# Shaping a nanobody against a muconolactone isomerase domain-containing protein

Target, a muconolactone isomerase domain-containing protein (possibly one domain of it): MNFTLPLLMTLLPAAVIAQSQSGATSGMTNPPVPKTTEVLVIETPKQGVTFQQIIAVMPDEVRATAQLYLDGKIRQWYSRGDGRGVVFIIDATSEDEAKAIVESLPLSKQQLLDHQYVALGPFMPLRMLIGPAAQR

Starting nanobody, numbered sequentially along the chain: QVQLQESGGGLVQAGGSLRLSCKASGINYKDFLMTWYRQAPGKERELVALILGDRGILTVDSVKGRFTISRDNVQNTVYLEMNNLKPEDTAVYYCNAYDLREKKDYWGQGTQVTVSS

Co-folded model of the target and the binder:
């Protein structure tokens, strides 16, 4: 389908307005974020996964997790209060790095878990998000 | 050489308590994952509890609140304190030490726990 009429109507006024609005809007909608220094990982069993499936893998899982802890890749390690898995604090500088570490573990390799990843950095007061944090 | 000796098993009435000990030699507890397993007749060996360092403790749901794993680095001993014992806790209990650097298992000979109704 050819759209010759819209091209004529948008060339003069839309181009000028769009260029000036686009530049300003982009700068205002992307605030600086803290440098990622660790990643929070929350594990939940996938729907339909049984206790028997989990416990069958647990000896291998615990050994692999303990190795990562001794190697410093897992900084902190918590059991979930609802009993459905663990929470990790991972020594990683991106979510992709943390994903590569955690999803290599036996339970994840067998597709038994869902993962939630949250990149974390130094605590930033609100004023730092507006000003100096933008410069590093 | 790494050597493990379990003790403290025996016959106990339901609701009773036992304390299992795993005396270890040749290990540095910082580099070893210490685990209690149990195996009931006709069943697979199953994880009960583990300890790594001062903070890495896991206890399976079926014994949570009733069993406590601990260790004494001076005596080179890992303990399993078992309270409110039930007939389904009847099993041979094994101590395992896993060397996290060499990726090698060491097993004790096991200690029998029998819980009568």
């Amino acid at each position: 389908m050819n759209f010759t009429l819209p091209l004529l109507m948008t060339l003069l006024p839309a181009a000028v307005i769009a260029q000036s609005q686009s530049g300003a809007t982009s700068g205002m909608t992307n605030p600086p974020v803290p440098k990622t220094t660790e990643v929070l990982v929350i594990e939940t069993p996938k729907q339909g996964v049984t206790f028997q499936q989990i416990i069958a893998v647990m000896p291998d899982e615990v050994r692999a997790t303990a190795q990562l802890y001794l190697d410093g890749k897992i900084r902190q390690w918590y059991s979930r209060g609802d009993g459905r898995g663990v929470v990790f604090i991972i020594d990683a500088t991106s979510e992709d790095e943390a994903k590569a570490i955690v999803e290599s573990l036996p339970l994840s390799k067998q597709q038994l878990l869902d993962h939630q990843y949250v990149a974390l950095g130094p605590f930033m007061p609100l004023r730092m998000l507006i000003g100096p944090a933008a410069q590093r | 050489q790494v050597q493990l000796q379990e003790s403290g098993g025996g016959l106990v009435q339901a609701g009773g308590s036992l304390r299992l000990s795993c005396k270890a030699s040749g290990i540095n507890y910082k580099d070893f994952l210490m685990t209690w397993y149990r195996q009931a007749p006709g069943k697979e060996r199953e994880l009960v509890a583990l300890i790594l360092g001062d903070r890495g403790i896991l206890t399976v749901d079926s014994v949570k609140g009733r069993f406590t794993i601990s260790r004494d680095n001076v005596q080179n001993t890992v303990y399993l304190e078992m309270n409110n014992l039930k007939p389904e806790d009847t099993a041979v209990y094994y101590c395992n030490a896993y060397d996290l650097r060499e990726k090698k298992d060491y097993w004790g000979q096991g200690t029998q726990v029998t819980v009568s109704s």

All structures and effects on binding described here were computed, not measured.

## CDR2 and the surface near target A66

The first design combined L52->F in CDR2 with Y98->F in CDR3, and predicted affinity was essentially unchanged. Binder L52 had rested against target A66, and the larger phenylalanine also reached Y69, L70 and W77. Binder F98 lay against target R63 as the tyrosine had. Elsewhere, binder L47, L58 and V60 gained contacts, while L100 lost touch with target Q67. The wider footprint brought no net benefit, so the starting sequence remained the current lead.

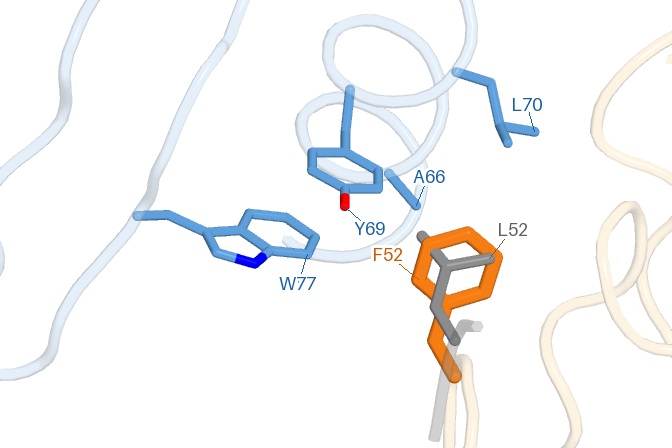
L52->F beside target A66, Y69, L70 and W77, with the old side chain in gray, the new one in orange and target residues in blue. In every panel, a dashed line is a polar contact in that particular model; only those that persist from model to model count as bonds in the text.

## Around target V62 and R63

Pairing N96->Q with D105->W in CDR3 was predicted to diminish binding greatly. Binder N96 had only grazed target R63, but D105 had formed a salt bridge with it. The variant could not be placed reliably on the target. Exchanging a complementary charge for a bulky neutral ring was a plausible cause, although the two substitutions were not separated.

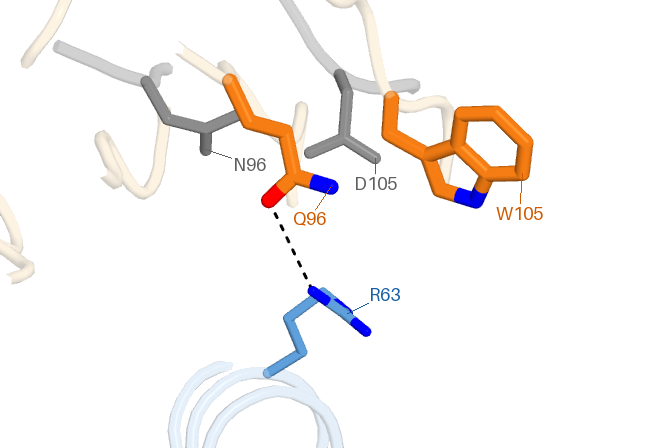
N96->Q and D105->W near target R63.

With L33->D in CDR1 and Y98->K in CDR3, the nanobody was much less likely to bind, by the model. Binder L33 had lain against target V62 and R63, and Y98 against R63. No dependable binding mode emerged. Aspartate may have been costly to bury beside a valine, and lysine may have been repelled by the arginine.

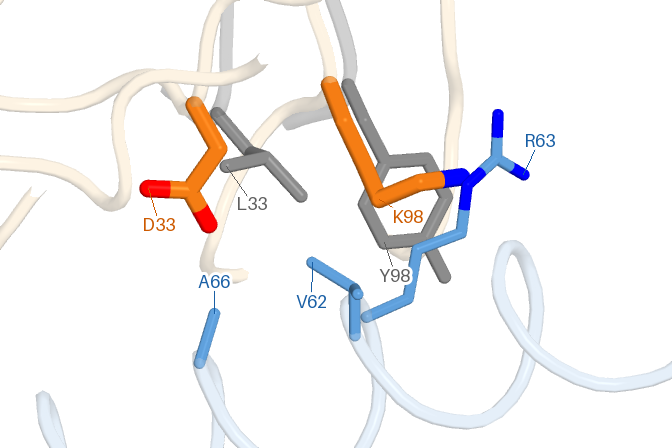
L33->D and Y98->K, overlaid on the earlier design's pose, with target V62, R63 and A66.

The next design carried L33->I in CDR1, L58->F in CDR2 and K103->D in CDR3, and the calculation strongly disfavored it. In the current lead, binder L33 met target V62 and R63, binder L58 skimmed target M58 and V62, and binder K103 just reached target Q67. The variant's placement was uncertain, so its contacts could not explain the result. Chemically, the charge reversal at 103 was the most drastic change, since the other two kept their hydrophobic character.

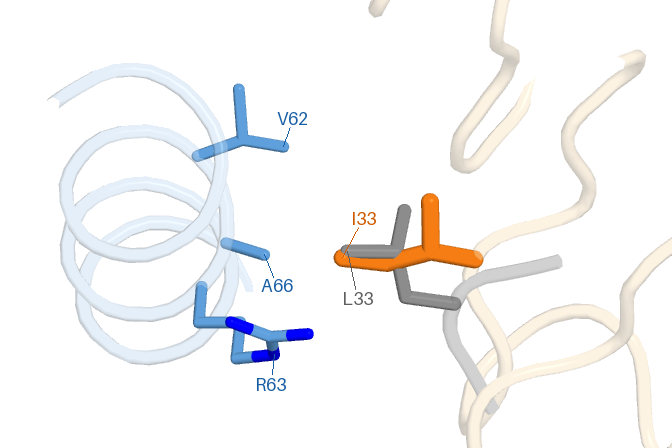
L33->I alongside target V62, R63 and A66.

## CDR2 along the target's hydrophobic face

Two CDR2 substitutions, L50->I and L58->F, increased predicted affinity. Binder I50 kept the leucine's contact with target V62. At binder position 58, where leucine had made only a glancing approach, phenylalanine settled against target I55 and M58. Binder L52 also gained target W77, and framework D61 gained target F51. The broad ring probably covered this nonpolar patch more fully, though the gain belonged to the pair. This design became the current lead.

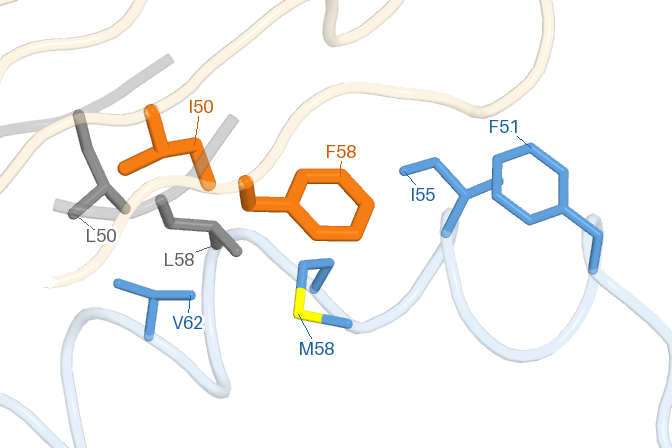
L58->F and L50->I with target F51, I55, M58 and V62.

F58->Q in CDR2 together with Y98->H in CDR3 sharply decreased predicted affinity. The design gave up the ring that covered target I55 and M58 and the tyrosine that lay along target R63, and it yielded no trustworthy complex. A polar amide was probably a poor match for the nonpolar patch, and the smaller histidine may have offered the arginine less surface.

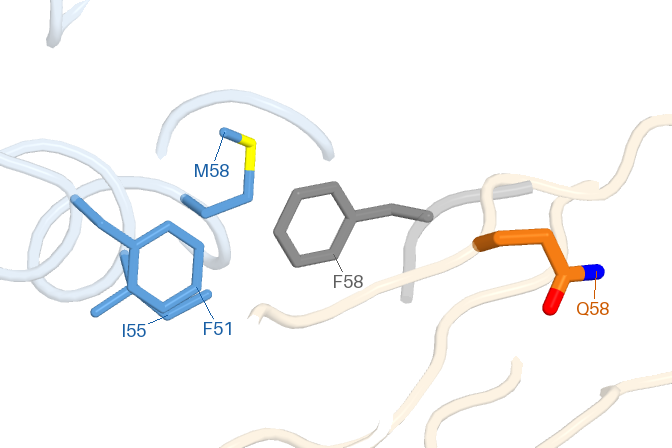
F58->Q, superimposed on the earlier design's pose, near target F51, I55 and M58.

A design with L52->F, G53->N and G56->I, all in CDR2, was predicted to boost binding. Binder L52 had touched target A66 and W77, and F52 added Y69 and L70, spanning helix and strand. Neither glycine had made a lasting contact; binder N53 now brushed target Y69, while I56 still had no consistent partner. The ring was the most visible change, but it had brought no net gain alongside Y98->F, so replacing the flexible glycines may also have helped by shaping the loop. All three substitutions were carried forward.

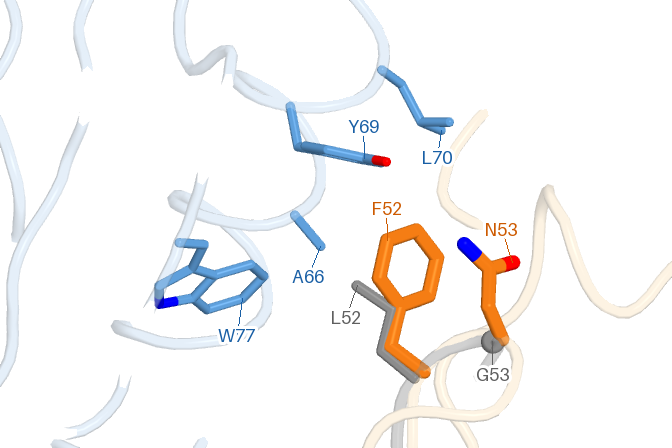
L52->F and G53->N next to target A66, Y69, L70 and W77.

## The loops facing the helix from V62 to L70

The combination of I50->M and I57->L in CDR2 with N96->E in CDR3 was heavily disfavored by the calculation. Binder M50 still touched target V62, but L57 kept only W77 where isoleucine had also reached V62. Binder E96 turned a hydrogen bond with target R63 into a salt bridge. Meanwhile the nanobody shifted on the target, and its L33 lost target A66. The new charge pair apparently could not make up for the disturbed fit.

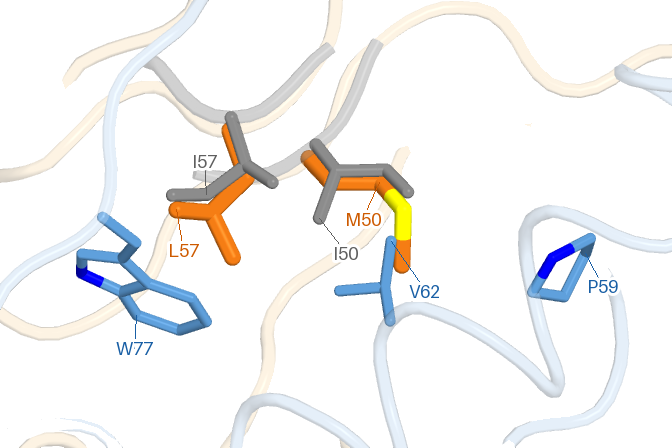
I57->L and I50->M with target P59, V62 and W77.

Introducing F58->D in CDR2 and L100->E in CDR3 made binding far less likely, by the model. Binder F58 had covered target I55 and M58, and L100 had nestled among target R63, A66 and L70. No convincing arrangement was found for the variant. Both substitutions put carboxylates at largely nonpolar sites, where shedding water would be expected to cost more than the nearby arginine could repay.

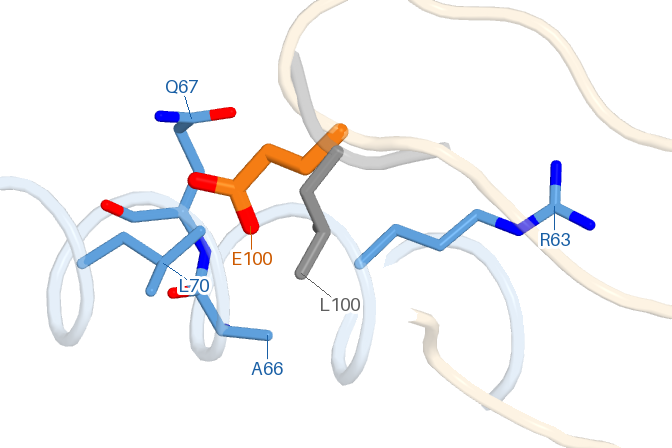
L100->E, laid onto the earlier design's pose, with target R63, A66, Q67 and L70.

After N96->Q, Y98->E and K103->N in CDR3, predicted affinity decreased steeply. Binder E98 stayed against target R63 and formed a salt bridge with it, but the existing bridge from binder D105 disappeared. So did the hydrogen bonds from binder 96 to target R63 and from binder 103 to target Q67, along with the contact between binder L33 and target A66. The design seemed to have traded an established polar network for an isolated charge pair.

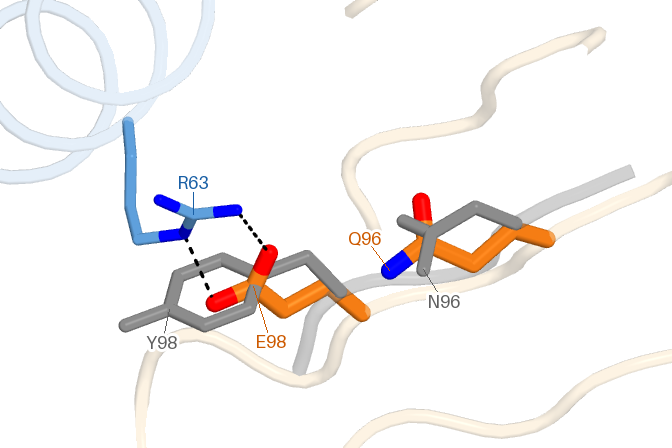
Y98->E and N96->Q around target R63.

K30->Y in CDR1 with F52->I in CDR2 was predicted to diminish binding substantially. Binder position 30 stayed at the fringe of target L70 with either side chain. Binder I52 retained target A66 and L70 but no longer reached Y69 or W77. Binder L33 also lost target A66, and N96 lost its hydrogen bond to target R63. Removing the ring from between aromatic neighbors looked like the likelier cause, although it was not tested alone.

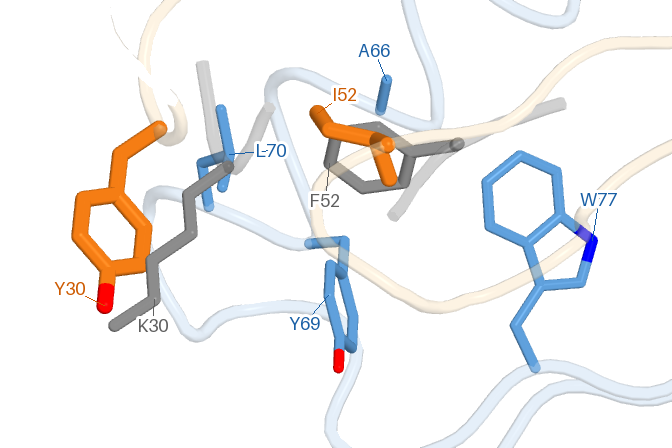
F52->I and K30->Y beside target A66, Y69, L70 and W77.

The CDR1 pair D31->F and L33->I was favored by the calculation. Binder D31 had scarcely reached target L70, whereas F31 lay against it, giving the leucine a nonpolar partner. Binder I33 kept target V62, R63 and A66. Nearby contacts rearranged: binder L47 moved from target M58 to I55, binder I50 picked up M58, and binder I56 met target W77 as I57 released V62 and W77. This design became the current lead. Both L33->I and L58->F had now appeared in improved designs, which cast suspicion on K103->D for their earlier poor showing, though the surrounding sequences differed.

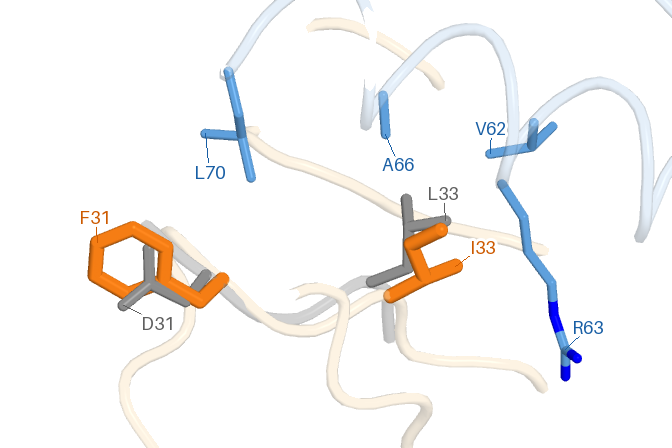
L33->I and D31->F with target V62, R63, A66 and L70.

## Target W77 and the neighboring helix

A design joining R55->K and I56->M in CDR2 with Y98->I in CDR3 was less likely to bind, by the model. Binder K55 still leaned on target W77 but lacked the arginine's hydrogen bond to its backbone. Binder M56 added target T65 to V62 and W77, and I98 remained against target R63, while binder L100 lost target Q67. The missing hydrogen bond or the loss of the ring at 98 may have outweighed the methionine's longer reach.

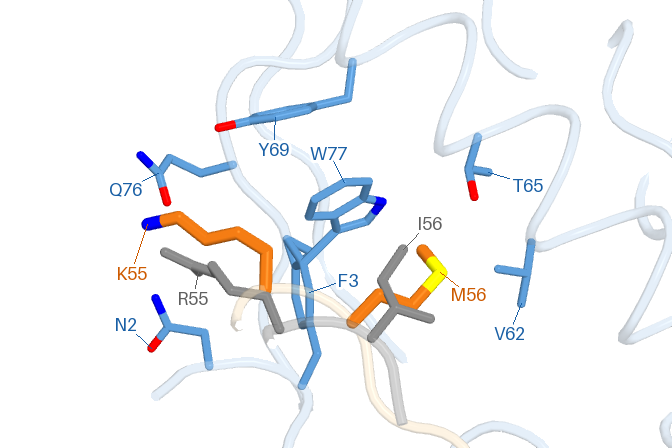
I56->M and R55->K among target residues including V62, T65, Y69, Q76 and W77.

With I33->V in CDR1 and N53->I and I56->R in CDR2, predicted affinity decreased greatly. Binder I33 had fitted against target V62, R63 and A66, N53 had lightly touched target Y69 and W77, and I56 had bridged target V62 and W77. The variant had no well-defined position on the target. A charged arginine at the hydrophobic site of I56 was a reasonable suspect, and the shorter valine may have loosened the fit as well.

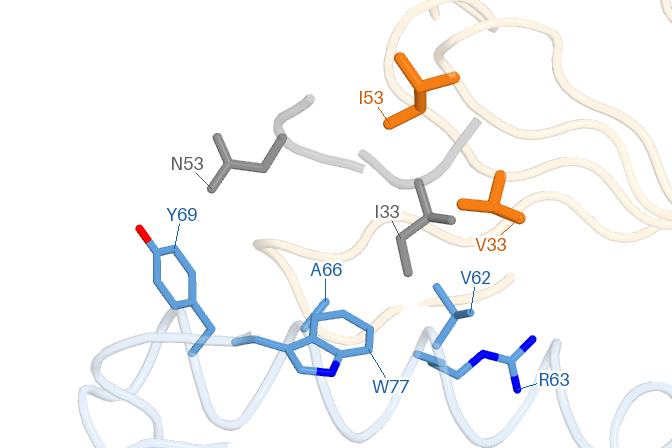
I33->V and N53->I near target V62, R63, A66, Y69 and W77.

Next came I50->V and F52->I in CDR2, which the calculation strongly disfavored. Binder I50 had contacted target M58 and V62, and F52 had contacted target A66, Y69 and W77. With both side chains made smaller, no reliable complex was obtained. F52->I had again accompanied a large predicted loss, suggesting that hydrophobicity without enough size or the proper shape did not suit this site.

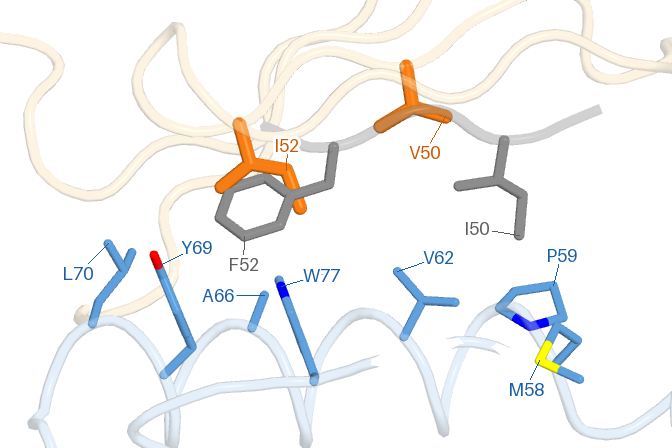
F52->I and I50->V with target M58, P59, V62, A66, Y69, L70 and W77.

Y98->R combined with L100->I in CDR3 was predicted to diminish binding severely. Binder R98 still touched target R63, but now brought a positive charge close to it. Binder I100 kept target A66, Q67 and L70 while losing the leucine's contact with R63. Binder L47 also lost target I55, and K103 its hydrogen bond to target Q67. Repulsion probably contributed, as suspected for lysine at 98, though the altered branching at 100 could also have mattered.

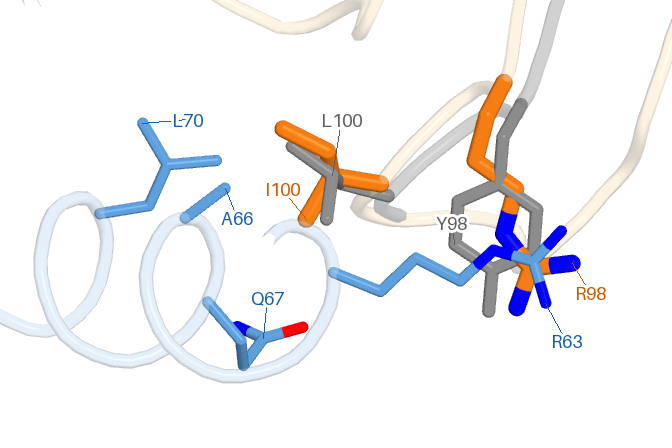
L100->I and Y98->R beside target R63, A66, Q67 and L70.

## The whole interface

The best design overall was the one completed by D31->F and L33->I, which also carried L50->I, L52->F, G53->N, G56->I and L58->F. By the model, it was far more likely to bind than the starting nanobody, and its interface was predicted with confidence.

Its sequence: QVQLQESGGGLVQAGGSLRLSCKASGINYKFFIMTWYRQAPGKERELVAIIFNDRIIFTVDSVKGRFTISRDNVQNTVYLEMNNLKPEDTAVYYCNAYDLREKKDYWGQGTQVTVSS

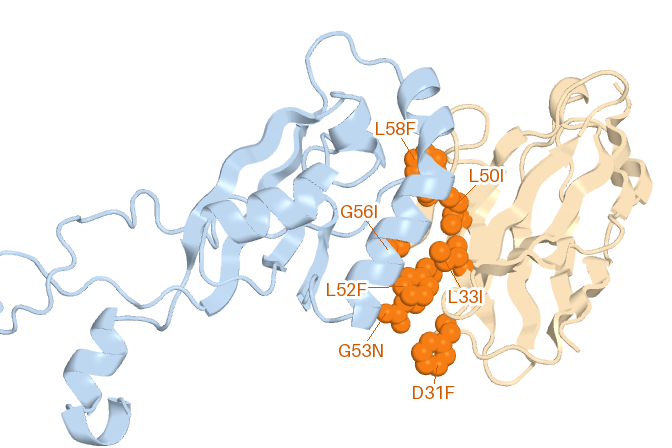
The final complex, with the target in pale blue, the binder in pale orange and side chains that differ from the start as orange spheres.

The predictions favored broad hydrophobic coverage of the target's helices and W77, although substitutions always came in groups and individual roles remained inferences. Aromatic rings suited binder 58 against target F51, I55 and M58, binder 52 against target A66, Y69 and W77, and binder 31 against target L70. Isoleucines at binder 33, 50 and 56 surrounded target V62, while framework L47, V60 and D61 extended the surface around target F51, I55 and P59.

They also favored keeping the original partners of target R63: binder Y98 and L100 for packing, and D105 for a salt bridge. Binder K103 supplied a hydrogen bond to target Q67, and binder R55 one to the backbone of target W77.

The choices to avoid, by the calculation, were charged or polar side chains at the hydrophobic binder positions 33, 56, 58 and 100, smaller ones at 50 and 52, and positive charge at 98. Even designs with new salt bridges to target R63 were disfavored when existing contacts were lost. The favored designs filled out the nonpolar surface and left the binder's polar anchors in place.